The target is a heme-binding protein. Its site is mostly helical: a nonpolar patch extends onto neighbouring strands and is bordered by polar and charged side chains.

Target sequence: MAETRSVFYSSPTAPQRVAPTSKTPENTMQNRLATIAAFTLSLIATAASAEGVRTEKNISLDLATQIAAQTVATCTANGYAVTATVVDRAGTVRAVQRADNAGPHTLEASRLKAYTSASAKNTTLAMMEGAQKNPAAANLVNIPGYLLLGGGVPVKVGNEVIGAVGVGGAPGGHLDEQCAVAGIAKVQDLLK

Starting minibinder, 63 residues: DESLEEELARLREKFGSDEEIERARERFRIYYGPDSWYARMFGFDFDDEEFDRRFARFFLDDD

Predicted complex (target, then binder):
Amino acid sequence: MAETRSVFYSSPTAPQRVAPTSKTPENTMQNRLATIAAFTLSLIATAASAEGVRTEKNISLDLATQIAAQTVATCTANGYAVTATVVDRAGTVRAVQRADNAGPHTLEASRLKAYTSASAKNTTLAMMEGAQKNPAAANLVNIPGYLLLGGGVPVKVGNEVIGAVGVGGAPGGHLDEQCAVAGIAKVQDLLK
Amino acid sequence: DESLEEELARLREKFGSDEEIERARERFRIYYGPDSWYARMFGFDFDDEEFDRRFARFFLDDD
Repeated sequence: MAETRSVFYSSPTAPQRVAPTSKTPENTMQNRLATIAAFTLSLIATAASAEGVRTEKNISLDLATQIAAQTVATCTANGYAVTATVVDRAGTVRAVQRADNAGPHTLEASRLKAYTSASAKNTTLAMMEGAQKNPAAANLVNIPGYLLLGGGVPVKVGNEVIGAVGVGGAPGGHLDEQCAVAGIAKVQDLLK
Repeated sequence: DESLEEELARLREKFGSDEEIERARERFRIYYGPDSWYARMFGFDFDDEEFDRRFARFFLDDD
């Protein structure tokens, strides 16, 4: 099935020449070691303290535009006319792409799915399933601006959510979500 | 009911190449893989074979 390409060239190990040399000047070494230790200890003394200012990654316009485009293109190839909305880490819109014939309701639905996914840092389908199974999560649907319907997907770099995409218009939320996951995957070389 | 070879063929038709399947698989793993929030929330503990079945179902289930 998959072709295995393995190009491993092991360098031949050349024999190493060992020159036995022993040097133990203790009186001079104690002064030099104390100086070296002082330098090395000062380099290690980075305190792990709480920061007053945090740096956070956020999605760029260019990445948001590409994700929206690839998501719509994926759904179009699947036969679905959708809107894809990409939001930044705070849930603020960065890009919107509405396919021809996508219903007007898909503008707000895609935005709310993206907002929900960016805020909660999970897919909206997984959140919907969690709310249905866990009474502690059942009222998440009541948060203003949340929409627990499949089609919202976080955009992650490592463990950090830098934004999200929301999709509306396929005949089921799982089909909306398929487009989003595939769309993000097509640009994952940019997720660094 | 569907064999692994049939699923791989349908995935190739959908994605166009093994490289694109692997990209989608890696992205899907983030959201639904064995170390994901989803797997912890529902208590799933699955191996690579079950993961690949879930991956295929995710992309091949059409209504």

All structures and binding effects here are a model's predictions, and none has been measured.

At the start, binder helix 2 runs from target T123 and P154 across V181 to D189. Helix 3 lies against the target between N122 and K133, and helix 4 meets target E177, Q178 and V181. Each mutant is made from the working design, the best so far, and compared with it. Substitutions are always in the binder.

## Mutant 1

Up, down or flat: binding after R23E+D62Y?

Predicted binding is sharply down. Binder R23 forms a salt bridge with target D189, while D62 only grazes target Y80, L175 and Q178. Glutamate may turn that attraction into repulsion, but the mutant has no reliable pose to check, and the starting design stays.

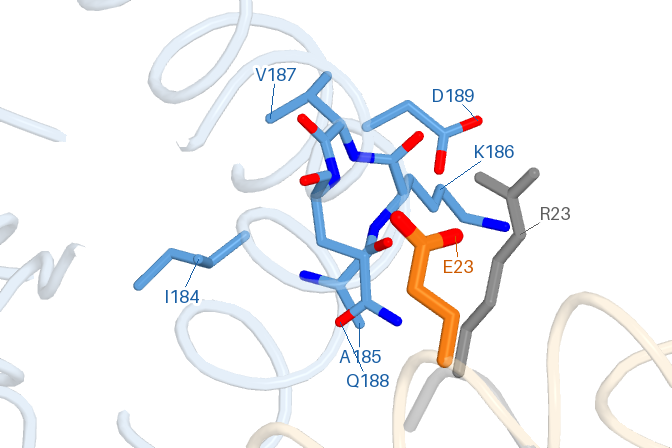
R23E laid onto the earlier pose, with the old side chain gray, the new one orange and target residues, including K186 and D189, blue. Throughout, dashed lines are the polar contacts of just the one model drawn; the description keeps to bonds found in a majority of the models.

## Mutant 2

Does R27V+Y32H leave the target bound more firmly than the working design does?

No, far less firmly, the model predicts. Binder R27 lies along target V181, I184 and A185 and hydrogen-bonds to Q188 and the K156 backbone. Binder Y32 hydrogen-bonds to target T123 and E177. The shorter replacements may not reach these partners, though the mutant cannot be placed with confidence.

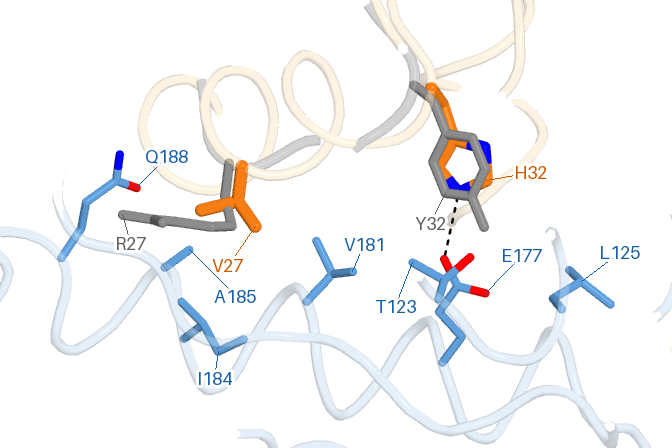
R27V+Y32H among target T123, E177, V181, I184 and Q188.

## Mutant 3

Suppose F28Q+Y31F were present. Would this be a poorer binder?

Yes, a much poorer one is predicted. Binder Y31 rests on target T123, V153, P154 and V181 and hydrogen-bonds to the P154 backbone, which a phenylalanine ring cannot do. Binder F28 hardly reaches target V181 and might instead support the binder's own fold. Without a trustworthy pose, either substitution could be responsible.

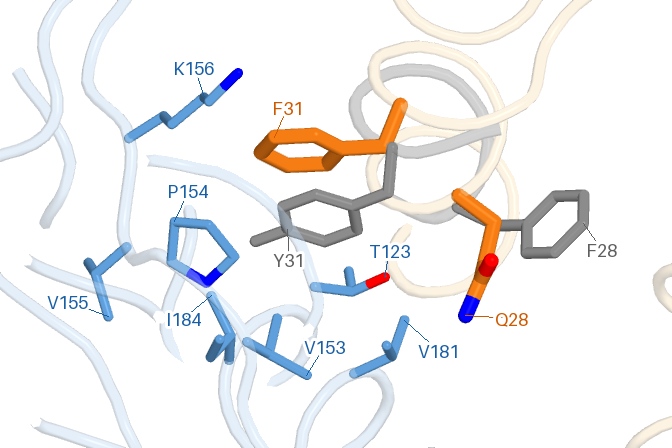
F28Q+Y31F laid onto the earlier pose, near target T123, V153, P154 and V181.

## Mutant 4

Does E20D+R23M+D63E make the association with the target less stable?

No, computed stability is about the same, so the working design stays. Binder E20 and R23 give up their salt bridges to target K186 and D189, and binder R27 loses its hydrogen bond to target Q188. In exchange, M23 settles against target A185 and Q188, and E63 makes a backbone hydrogen bond to target H174. The salt bridges appear replaceable when other contacts are gained.

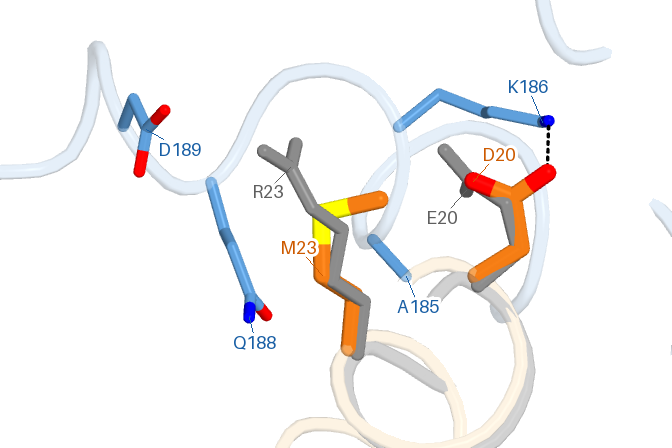
E20D+R23M beside target A185, K186, Q188 and D189.

## Mutant 5

What verdict would you give R23T+Y32F for binding the target?

Unfavourable: predicted binding falls steeply, and no dependable pose emerges. Threonine cannot keep the salt bridge to target D189, and phenylalanine lacks the hydroxyl that bonds to target T123 and E177. Since mutant 4 tolerates losing R23, suspicion leans toward Y32F, although β-branched threonine may also weaken the helix.

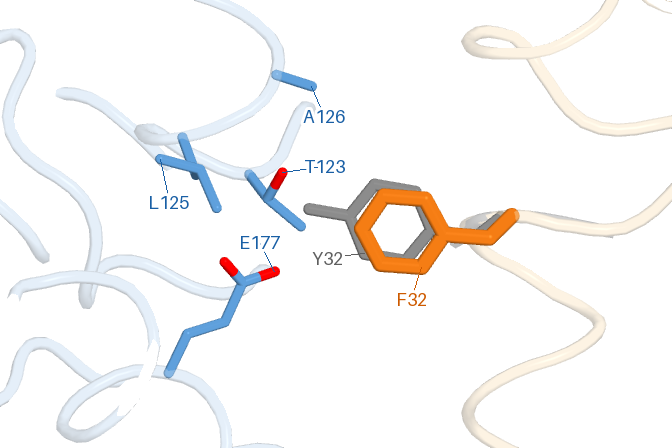
Y32F laid onto the earlier pose, near target T123, L125, A126 and E177.

## Mutant 6

Is binding up, down or flat after R23H+D63Y?

Far down, in the prediction. Histidine is shorter than arginine and mostly neutral, making it a weak substitute in the salt bridge with target D189. Binder D63 only brushes target H174 and L175. The mutant's placement is uncertain, and the old contacts do not explain so large a fall.

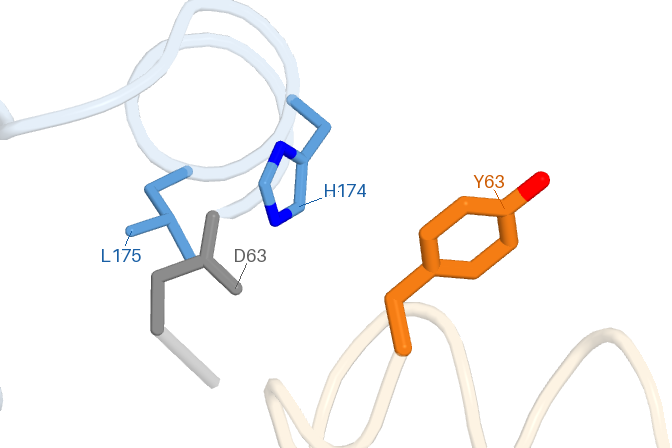
D63Y laid onto the earlier pose, beside target H174 and L175.

## Mutant 7

Would you expect W37Y+F59S+D61L to hold the target more firmly?

No, the modelled hold is far weaker, with no convincing pose. In the working design, W37 leans on target N122, F59 covers target Q178 and V181, and D61 makes a backbone hydrogen bond to target Q178. Trading a phenyl ring for small, polar serine plausibly costs nonpolar contact, but the three effects cannot be separated.

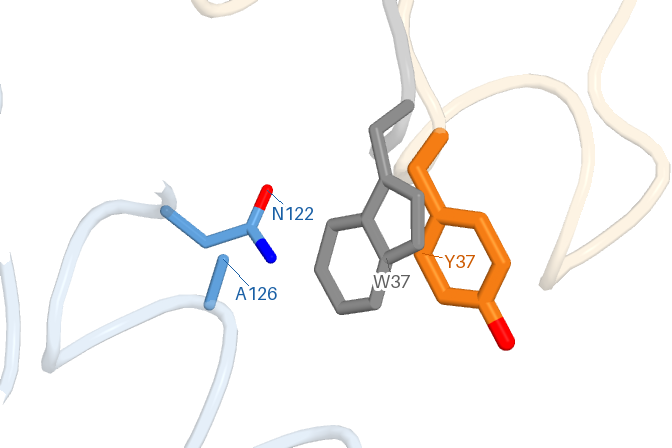
W37Y laid onto the earlier pose, next to target N122 and A126.

## Mutant 8

Suppose the binder carried R27Q+F58Y. Would it bind more poorly?

No, it is predicted to bind better, and this becomes the working design. Binder Q27 keeps arginine's contacts with target I184, A185 and Q188 but releases K156 and V181. Binder Y58 also leaves target V181, stays against E177 and Q178, and gains a hydrogen bond to E177. The pose shifts, and binder R23 now meets target A185. Offering a hydroxyl to a carboxylate may explain the gain, though neither substitution is tested alone.

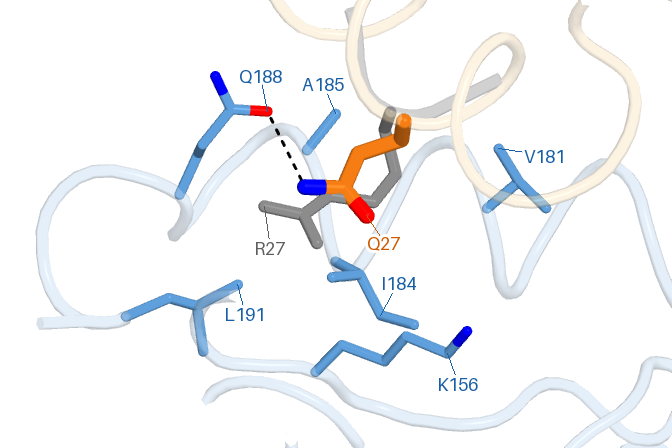
R27Q among target K156, V181, I184, A185 and Q188.

## Mutant 9

Does E26S+F59L destabilize the complex?

Yes, the modelled complex is far less stable. Binder E26 hydrogen-bonds to target Q188 in the working design, whereas serine scarcely reaches it. Leucine at 59 loses the ring's packing against target Q178 and V181, suggesting that being nonpolar is not enough there. New contacts from binder D61 to target H174 and Q178 do not compensate.

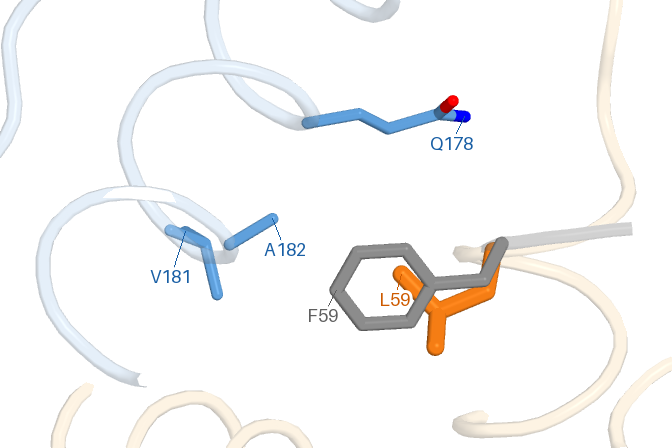
F59L beside target Q178, V181 and A182.

## Mutant 10

How would you judge W37Y+Y58F+D62L for binding?

Unfavourable: computed binding drops a long way. Returning binder 58 to phenylalanine restores contact with target V181 but removes the hydrogen bond to E177. The smaller ring at 37 keeps target N122 and loses A126, while L62 finds no lasting partner. Binder F42 gains contact with target G130. The result fits a useful Y58 hydroxyl without isolating it.

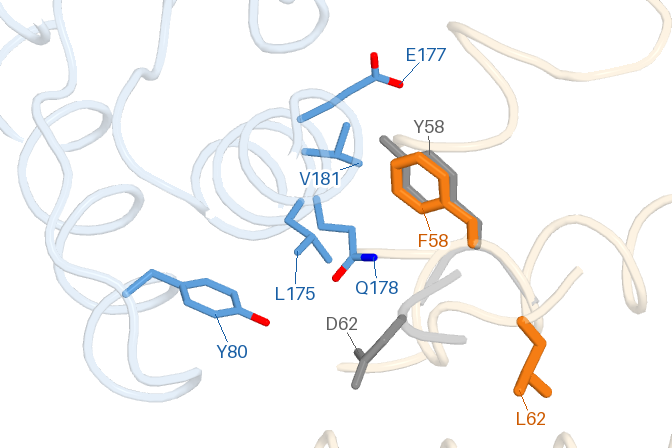
Y58F+D62L near target L175, E177, Q178 and V181.

## Mutant 11

Up, down or flat: where does Y31F+F59N take binding?

Steeply down, according to the model. In a shifted pose, binder F31 stays on target T123, V153 and P154 and adds K156, but loses V181 and the hydrogen bond to the P154 backbone. Binder N59 merely skims target Q178 and leaves V181. Both substitutions thus withdraw from the same valine, which may account for the loss.

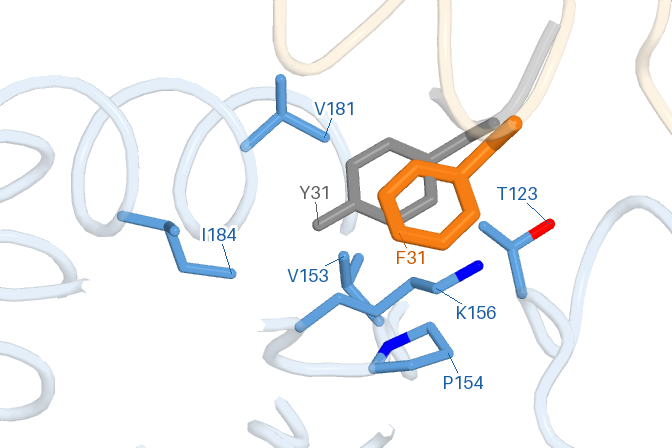
Y31F among target T123, V153, P154, K156 and V181.

## Mutant 12

Is the target held more firmly with E20Y+R23A+Y31L?

Yes, firmer binding is predicted, and all three substitutions join the working design. Where binder E20 only grazes target K186, Y20 lies across A182, A185 and K186 and hydrogen-bonds to the A182 backbone. Binder A23 loses the salt bridge to target D189 but still touches A185 and Q188. Binder L31 keeps target T123, V153 and P154, giving up V181 and the backbone hydrogen bond.

The pose shifts, with binder Y58 reaching target V181 and binder E26 trading its hydrogen bond to target Q188 for packing. The broad contact of Y20 is a plausible source of the gain, but the credit belongs to the set.

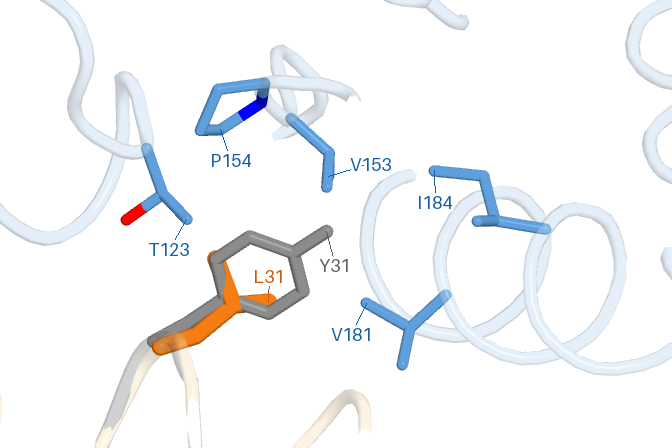
Y31L beside target T123, V153, P154 and V181.

## Mutant 13

If A24V+F59Y were present, would the binder be poorer?

No, it is predicted to be about as good, and the pair is not kept. Binder V24 fits against target A182 and A185, where alanine makes little contact. Y59 stays on target Q178 and hydrogen-bonds to its backbone, but both it and binder Y58 lose target V181. Gains and losses may cancel. Unlike the mutants with serine, leucine or asparagine at 59, this one retains an aromatic ring there.

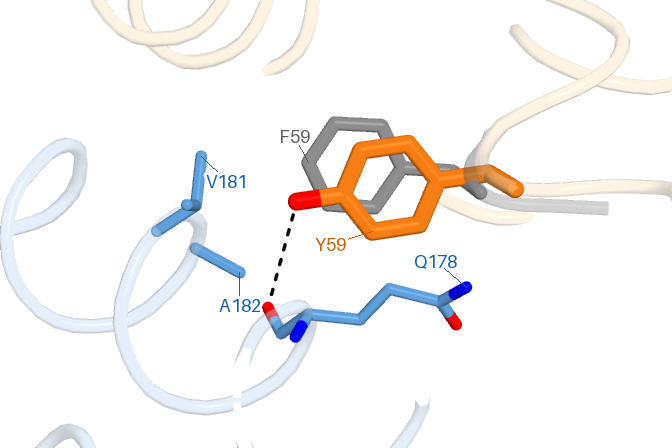
F59Y next to target Q178, V181 and A182.

## Mutant 14

Does A24V+W37D make the association less stable?

No, predicted stability hardly changes, and the working design stands. Binder W37 packs against target N122 and A126, while aspartate only brushes K121, N122 and K156. The pose shifts, binder V24 meets target A185, and binder Y58 leaves target V181. Tryptophan therefore seems dispensable in this setting, perhaps because valine's packing or aspartate's attraction to the nearby lysines compensates.

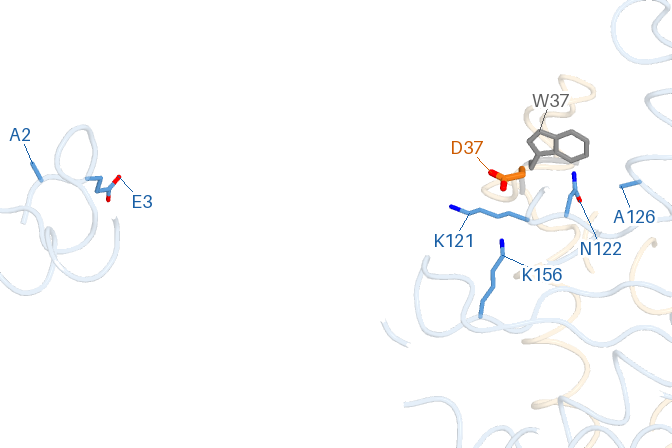
W37D near target K121, N122, A126 and K156.

## Mutant 15

What is your verdict on I30V+Y32F?

Unfavourable: predicted binding goes down. Binder V30 touches target K156 as isoleucine does. F32, however, loses the hydrogen bonds to target T123 and E177 and most of its packing on them. Binder Y38 also loses its hydrogen bond to target E129, although binder L31 gains target V181. The missing hydroxyl is the likelier cause, in line with mutant 5.

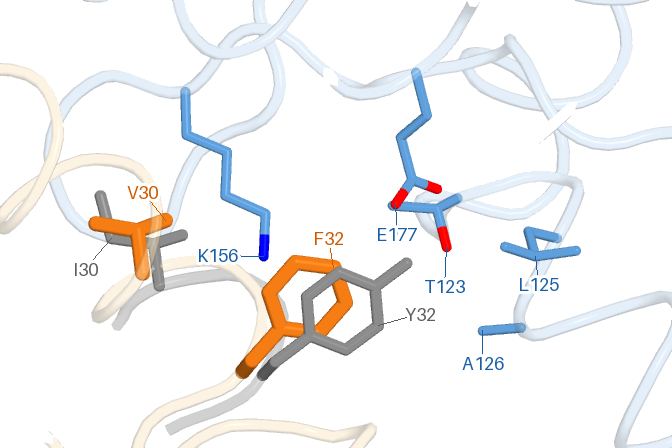
I30V+Y32F among target T123, A126, K156 and E177.

## Mutant 16

After R40K+M41Q, is binding up, down or flat?

Flat, as computed, so neither substitution is carried forward. Binder R40 and M41 have no stable contact with the target. K40 likewise has none, and Q41 only just reaches target N134. These positions probably lie too far from the interface for such changes to matter.

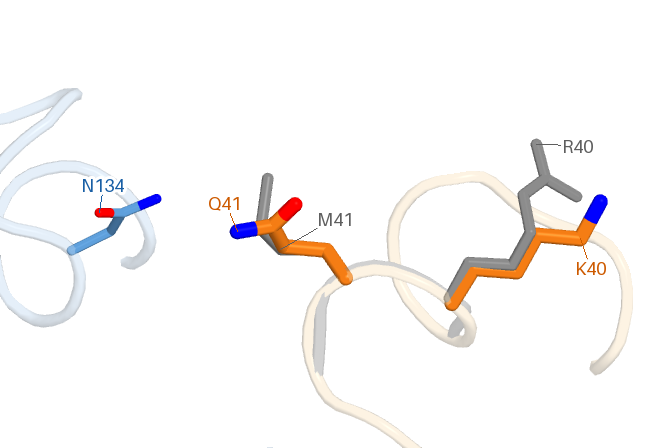
R40K+M41Q near target N134, with the old binder laid onto the new pose.

## The resulting design

The best design overall is mutant 12, which carries E20Y+R23A+R27Q+Y31L+F58Y. It is predicted to bind better than the start, and its interface is modelled with confidence.

Its sequence: DESLEEELARLREKFGSDEYIEAAREQFRILYGPDSWYARMFGFDFDDEEFDRRFARYFLDDD

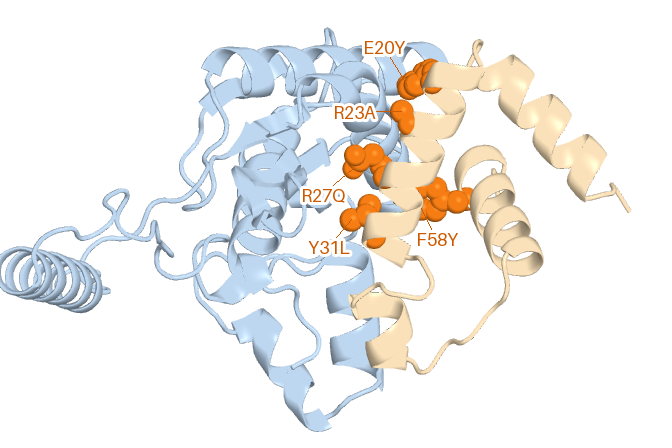
The whole final complex, with the target pale blue, the binder pale orange and side chains that differ from the start as orange spheres.

## What this target wants

Every mutant combines substitutions, so preferences at single positions are inferences. The predictions favour tyrosines at binder 32 and 58, both hydrogen-bonding to target E177, and an aromatic ring at 59 against target Q178.

Along binder helix 2, they favour close packing by uncharged side chains: tyrosine at 20 over target A182 and K186, alanine at 23 against target A185, glutamine at 27 bonding to target Q188, and leucine at 31 on target V153 and P154. Binder Y38 and F42 flank target E129 but are never varied, nor is binder E19, whose charge sits close to the like charge of target D189. Binder positions 24, 40 and 41 appear tolerant, while 37 gives mixed results.

The predictions argue against removing the hydroxyl at binder 32 or 58 and against replacing the ring at 59 with a smaller side chain. They also caution against giving up the salt bridges to target K186 and D189 unless packing takes their place.